# Side-chain changes in a minibinder against a Ruegeria antitoxin domain protein

The starting design was a 79-residue helical minibinder, and its target was an antitoxin Xre/MbcA/ParS-like toxin-binding domain-containing protein from Ruegeria. All structures and binding outcomes described here were computed, not measured.

Target sequence: MYFTKFEEPFCAIDDIRKDEFARKYPLLDNRSVHAQWKKGSWQITRIGEIWKRTGKVFSVPYEGIDAYPSFQFAEDGTPLPLMETVLKALPADMTPWQRAFWMTSPQAELGGGYPANSIQTDDNRVVDVASEFGEDFLN

Starting design: SIIIAYFNRVENARDKDDALDILSELIAALKAMPNQDYFWIIMVRIRRELRDGDFREYRRAWNEVTGRYRIDYRRRTGQ

A model of the two together, with the target as the first chain:
Amino acid sequence: MYFTKFEEPFCAIDDIRKDEFARKYPLLDNRSVHAQWKKGSWQITRIGEIWKRTGKVFSVPYEGIDAYPSFQFAEDGTPLPLMETVLKALPADMTPWQRAFWMTSPQAELGGGYPANSIQTDDNRVVDVASEFGEDFLN
Amino acid sequence: SIIIAYFNRVENARDKDDALDILSELIAALKAMPNQDYFWIIMVRIRRELRDGDFREYRRAWNEVTGRYRIDYRRRTGQ
């Protein structure tokens, strides 16, 4: 049973959960996204914003900035291929933090695994899980 | 608290269908509220468990989540 198994005690306070998220899942500012892009142009300093606008990654508002969860990126600093497909499959009206929490919550359809982990391991089942989430719980 | 009022309504629901309707109202309300993104996810999952899952697991999750929420609410409001 994979529903509501928390690795830490549940807390309903969003700010505490966002801070816990940031401790467990590194968040990159736009400069850091550019800096880790190993073969990228030094001139395209706002590449994270371009990838966000073209649907390849998402950001969350955190501590006054747009912050990019690092699990979206390959070792060469480019977006992981499943990110775009998952973002397209998820409901368009999810808030940025709803996406982030969904990505890091256990899913029964993944055997209790996290969508973020499936993205990093190229596990295509996560696309169907994202689509089913939209059909079953939103709209 | 609006959210605690929803908890009481779910707990006093006439039957499963009534509880699911109330949960759907709560989920919609949470989606419109600022800073309720985590709680929204949890309530969506609880509704799915009640609708399609194991009732015993629904009860365990419901009691854990709402119990923690009530404790946190009392601490924040000085109650």

The binder sat on the target mainly through helix 3. Its Asp37 and Tyr38 made backbone hydrogen bonds to target Asp14, while its Trp40, Ile41 and Val44 covered a largely nonpolar patch that included target Met94, Trp102 and Phe133. Binder Lys31 and Arg48 formed salt bridges with target Asp93 and Glu109, respectively.

Round 1. Changing binder Asp54 to Tyr was strongly disfavored by the calculation. This loop aspartate had no lasting contact with the target, and the variant could not be placed reliably, so the contacts offered no explanation. The starting design remained the working design.

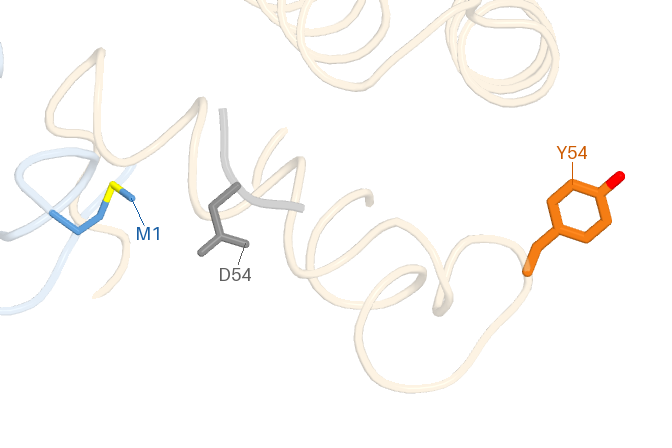
Asp54 to Tyr, laid onto the earlier pose, with the old side chain in gray, the new one in orange and target Met1 in blue. These views use one predicted model apiece and draw its polar contacts as dashes; the text counts only contacts that most of the models share.

Round 2. Trp40 to Ile, in helix 3, gave a far better predicted binder. The tryptophan had rested against target Met94, Gln98 and Phe133, whereas isoleucine met target Phe137 in a shifted pose. Binder Lys31 also reached that phenylalanine, and binder Ile41 gained target Phe101. Removing the bulky ring probably let the helix settle more snugly. The change was kept.

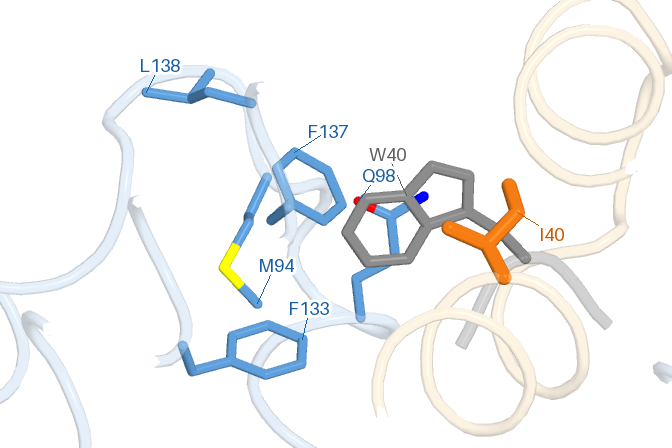
Trp40 to Ile, with target Met94, Gln98, Phe133 and Phe137.

Round 3. Val44 to Leu left predicted binding essentially unchanged. Both helix 3 side chains touched target Phe133 and Phe137, but leucine lost target Asp136, and binder Ile40 and Ile41 parted from target Phe137. The extra carbon brought no net benefit, and valine stayed.

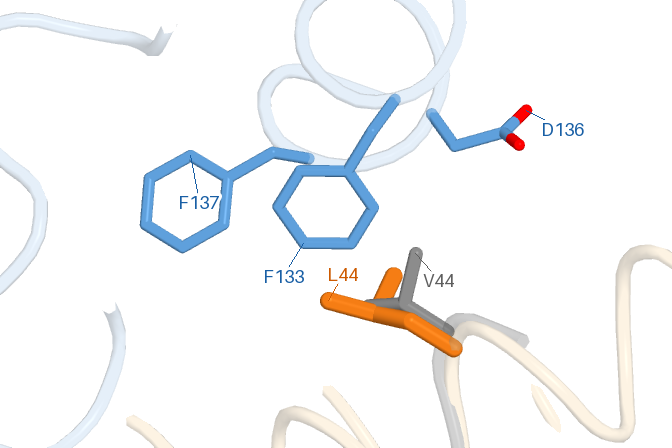
Val44 to Leu, with target Phe133, Asp136 and Phe137.

Round 4. Arg68 to Trp and Tyr73 to Leu, together in helix 4, had a neutral predicted effect. Tryptophan gave up a salt bridge to target Glu20 but also removed a positive charge beside target Arg17, which may have compensated. Leucine preserved the tyrosine's contact with target Pro9. Neither was kept.

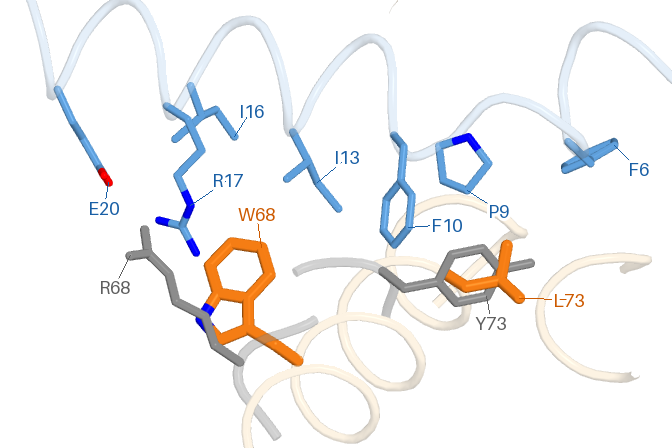
Arg68 to Trp and Tyr73 to Leu, with target Pro9, Ile13, Arg17 and Glu20.

Round 5. Asp37 to Gln was predicted to destabilize the complex. Although close to the like charge of target Asp14, this helix 3 aspartate had formed a salt bridge with target Lys18 and nestled against target Trp97 and Phe101. Glutamine relieved the repulsion and still made hydrogen bonds, but lost the bridge and both aromatic contacts, apparently the greater cost. Aspartate stayed.

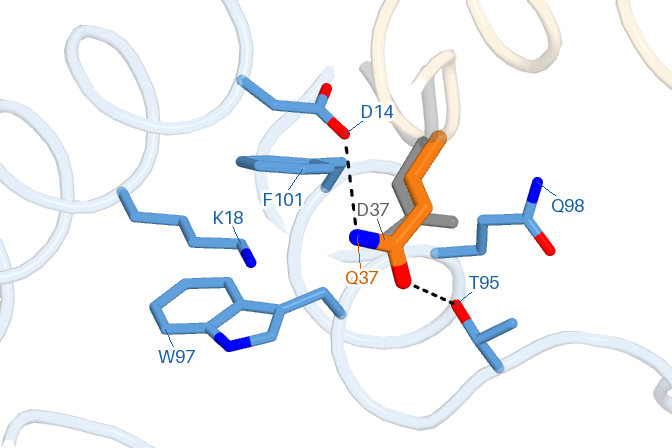
Asp37 to Gln, with target Asp14, Lys18, Trp97 and Phe101.

Round 6. With Arg76 to Leu, in helix 4, predicted binding was improved. Arginine had lain against target Pro9 and Ala12, while leucine covered target Ala12 and Ile13. This nonpolar surface plausibly suited a hydrocarbon side chain better than a charged one. Contacts also appeared elsewhere, including binder Phe39 with target Arg17. Leu76 joined the working design.

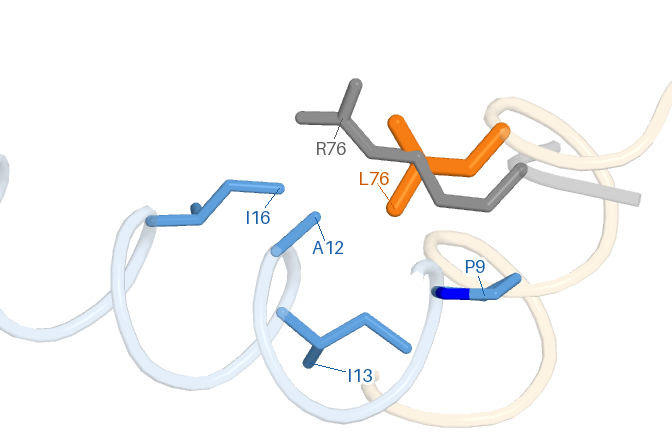
Arg76 to Leu, with target Pro9, Ala12 and Ile13.

Round 7. Ile41 to Met produced a poorer predicted binder. From helix 3, isoleucine fitted among target Gln98, Phe101, Trp102, Phe133 and Phe137. Methionine retained all of these and added target Met94, so the local contacts did not account for the decline. The change was dropped.

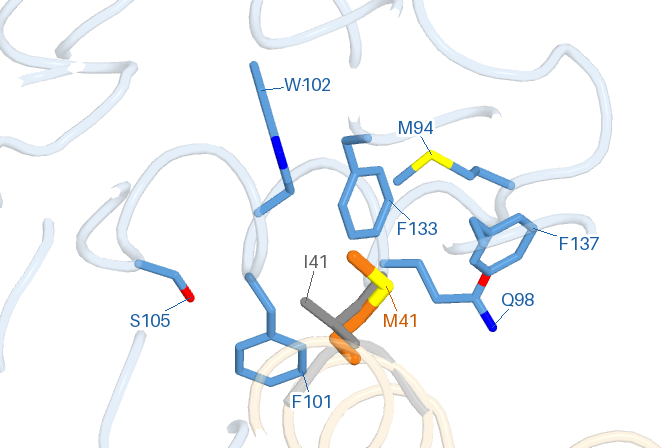
Ile41 to Met, with target Met94, Phe101, Trp102 and Phe133.

Round 8. Gln36 to Ile, in the loop before helix 3, and Phe39 to Leu, within that helix, were jointly neither favored nor disfavored by the calculation. Isoleucine traded a hydrogen bond to the backbone of target Phe10 for contact with target Cys11. Leucine lost the ring's packing against target Ile13 and Arg17. Their separate effects were unresolved, and neither was retained.

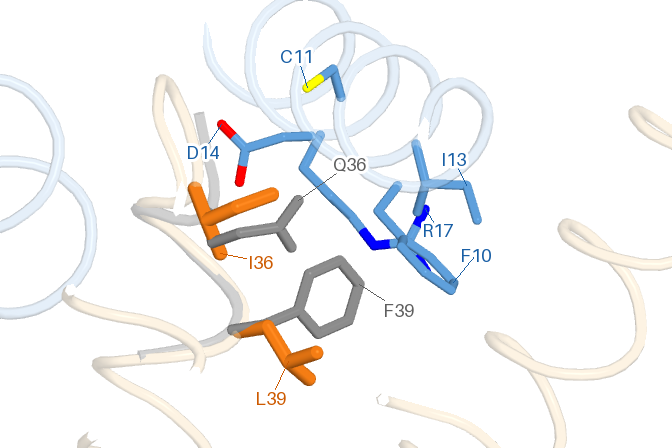
Gln36 to Ile and Phe39 to Leu, with target Phe10, Cys11, Ile13 and Arg17.

Round 9. Phe55 to Asp made no appreciable difference to predicted binding. Neither residue engaged the target steadily from this helix 4 position, which probably explained the tolerance of such different chemistry. Phenylalanine stayed.

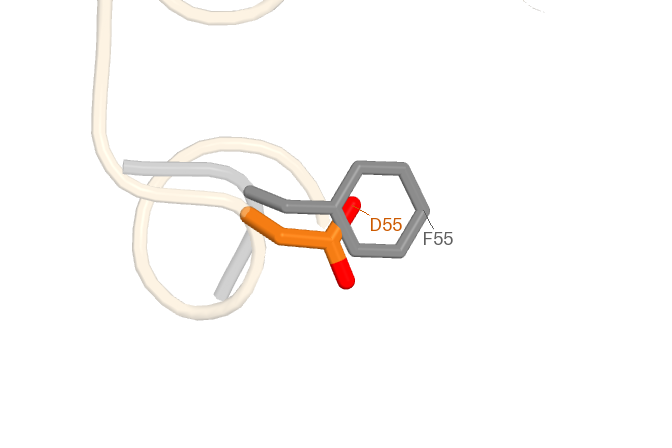
Phe55 to Asp, with no target residue near enough to be drawn.

Round 10. For Ser1 to Asp, the predicted effect was neutral. The terminal serine had no regular partner, and aspartate only grazed target Phe10. Binder Ile2 gained contact with that ring, while binder Asn35 lost target Cys11. The change was not adopted.

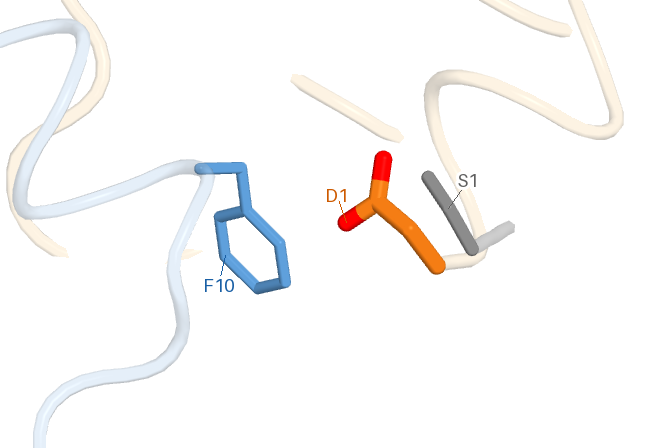
Ser1 to Asp, with target Phe10.

Round 11. After Asn35 to Asp, predicted binding was about the same. The loop asparagine had hydrogen-bonded to target Asp15, Lys18 and the Cys11 backbone, whereas aspartate made only glancing contacts. A new hydrogen bond from binder Arg45 to the backbone of target Pro106 may have offset the loss. Asparagine was retained.

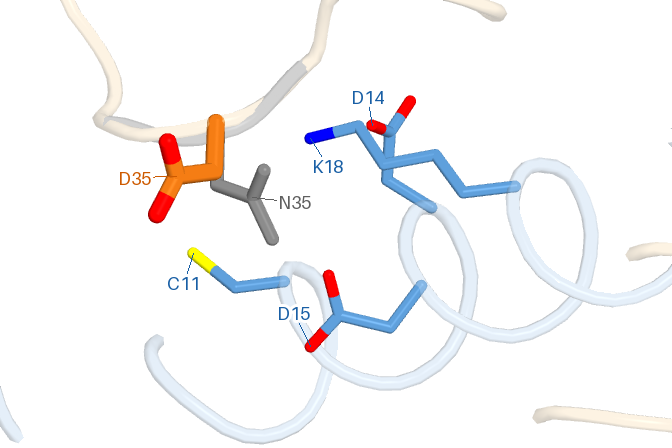
Asn35 to Asp, with target Cys11, Asp14, Asp15 and Lys18.

Round 12. Ile41 to Trp had a large negative predicted effect. Tryptophan reached target Ser105 but lost target Phe137, as did binder Lys31. The ring was probably too bulky for the aromatic pocket to hold without disturbing nearby packing, and the change was rejected.

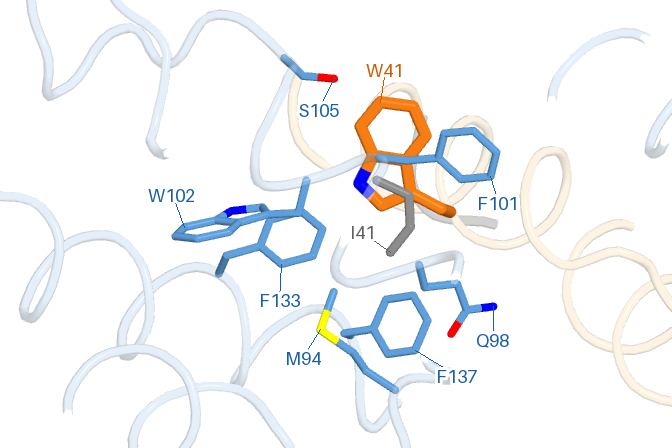
Ile41 to Trp, with target Phe101, Trp102, Ser105 and Phe137.

Round 13. Arg51 to His gave a comparable predicted binder. Histidine lost the salt bridge to target Asp136 and found no steady replacement, suggesting that this charge pair late in helix 3 contributed little. The working design kept arginine.

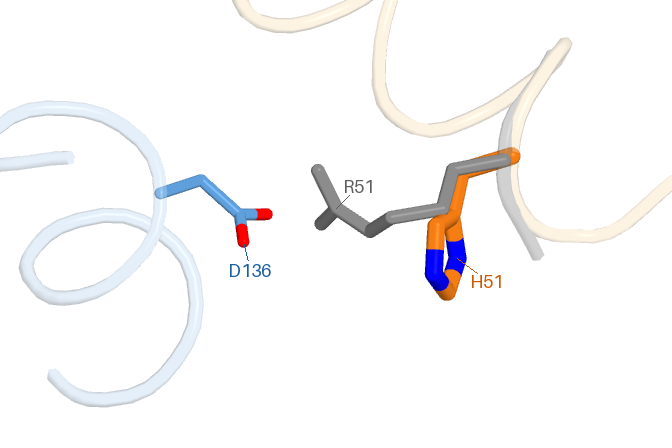
Arg51 to His, with target Asp136.

Round 14. Val44 to Ile was predicted neither to stabilize nor to destabilize the complex. Like valine, isoleucine touched target Phe133, Asp136 and Phe137, though binder Ile40 lost target Phe137. As with leucine, a slightly larger side chain seemed merely tolerated, and it was not kept.

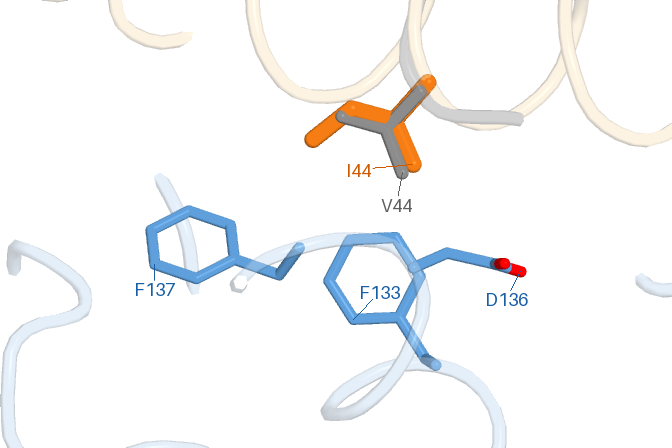
Val44 to Ile, with target Phe133, Asp136 and Phe137.

Round 15. Asp72 to Arg, in helix 4, reduced predicted binding. Contact with target Ile13 survived, but a salt bridge to target Arg17 gave way to adjacent positive charges, the likely source of the penalty. Binder Phe39 also came away from both target residues. Aspartate stayed.

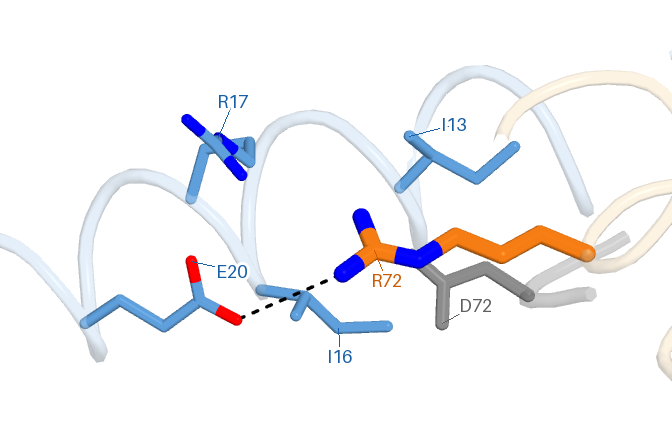
Asp72 to Arg, with target Ile13, Ile16, Arg17 and Glu20.

Round 16. Ile42 to Gln, in helix 3, combined with Asp54 to Tyr, in the following loop, was favored by the calculation. Neither original residue had held a steady target contact. Glutamine now hydrogen-bonded to target Ser105 and tyrosine leaned on target Ala108, extending the interface along a target loop. Tyr54 alone had fared very poorly in the starting design, so its effect appeared to depend on context, and neither change could be credited separately. Both were carried forward.

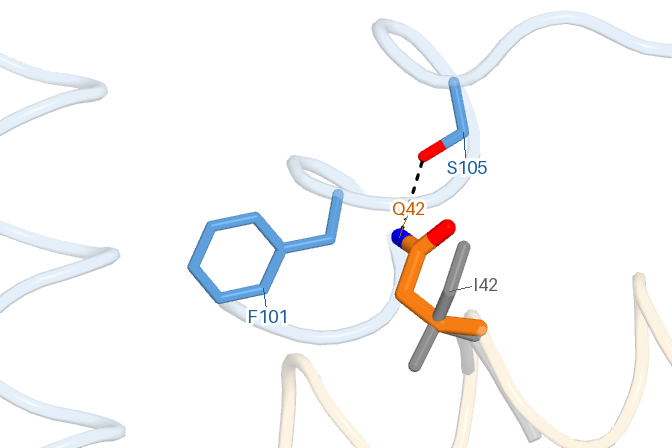
Ile42 to Gln, with target Phe101 and Ser105.

Round 17. Ile41 to Met, tried on this new working design, left predicted binding about level. Methionine again kept the pocket contacts and added target Met94, and the contacts did not show why its earlier penalty had gone. Isoleucine remained.

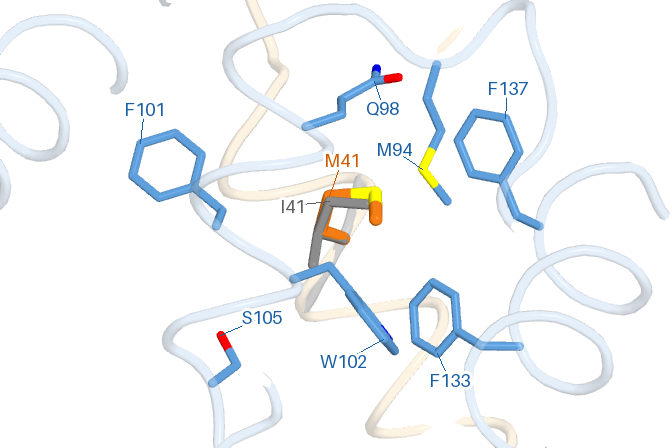
Ile41 to Met, with target Met94, Gln98, Trp102 and Phe137.

Round 18. Ile41 to Lys was predicted to destabilize the complex severely. No dependable pose emerged, so new contacts could not be assigned. A reasonable inference was that the largely aromatic pocket around isoleucine made a poor place to bury a charge. The change was discarded.

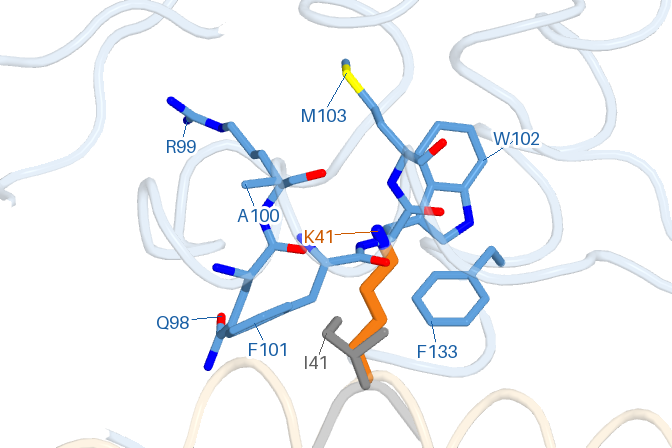
Ile41 to Lys, laid onto the earlier pose, with target Gln98, Phe101, Trp102 and Phe133.

The best design overall came from round 16 and carried Trp40 to Ile, Ile42 to Gln, Asp54 to Tyr and Arg76 to Leu. It was a far better predicted binder than the start, with a confidently modelled interface.

Final design: SIIIAYFNRVENARDKDDALDILSELIAALKAMPNQDYFIIQMVRIRRELRDGYFREYRRAWNEVTGRYRIDYRRLTGQ

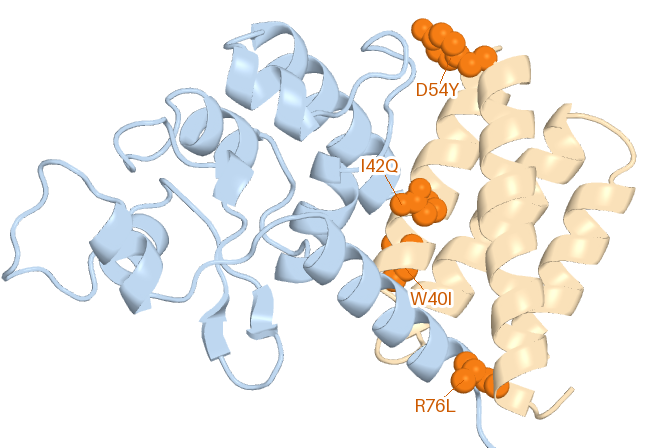
The whole final complex, with the target in pale blue, the binder in pale orange and side chains that differ from the start as orange spheres.

Against this target, the predictions favored compact aliphatic side chains on helix 3 facing target Phe101, Trp102, Phe133 and Phe137. At binder position 40, isoleucine did much better than tryptophan. Position 41 also suited isoleucine, with methionine at best equal, while position 44 accepted valine, leucine or isoleucine. Around this core, the calculations preferred binder Asp37 and Asp72 opposite target Lys18 and Arg17, binder Leu76 on the nonpolar surface at target Ala12 and Ile13, and binder Gln42 and Tyr54 as a pair along the target loop. They argued against tryptophan at binder position 40 or 41, lysine at 41, glutamine at 37 and a reversed charge at 72.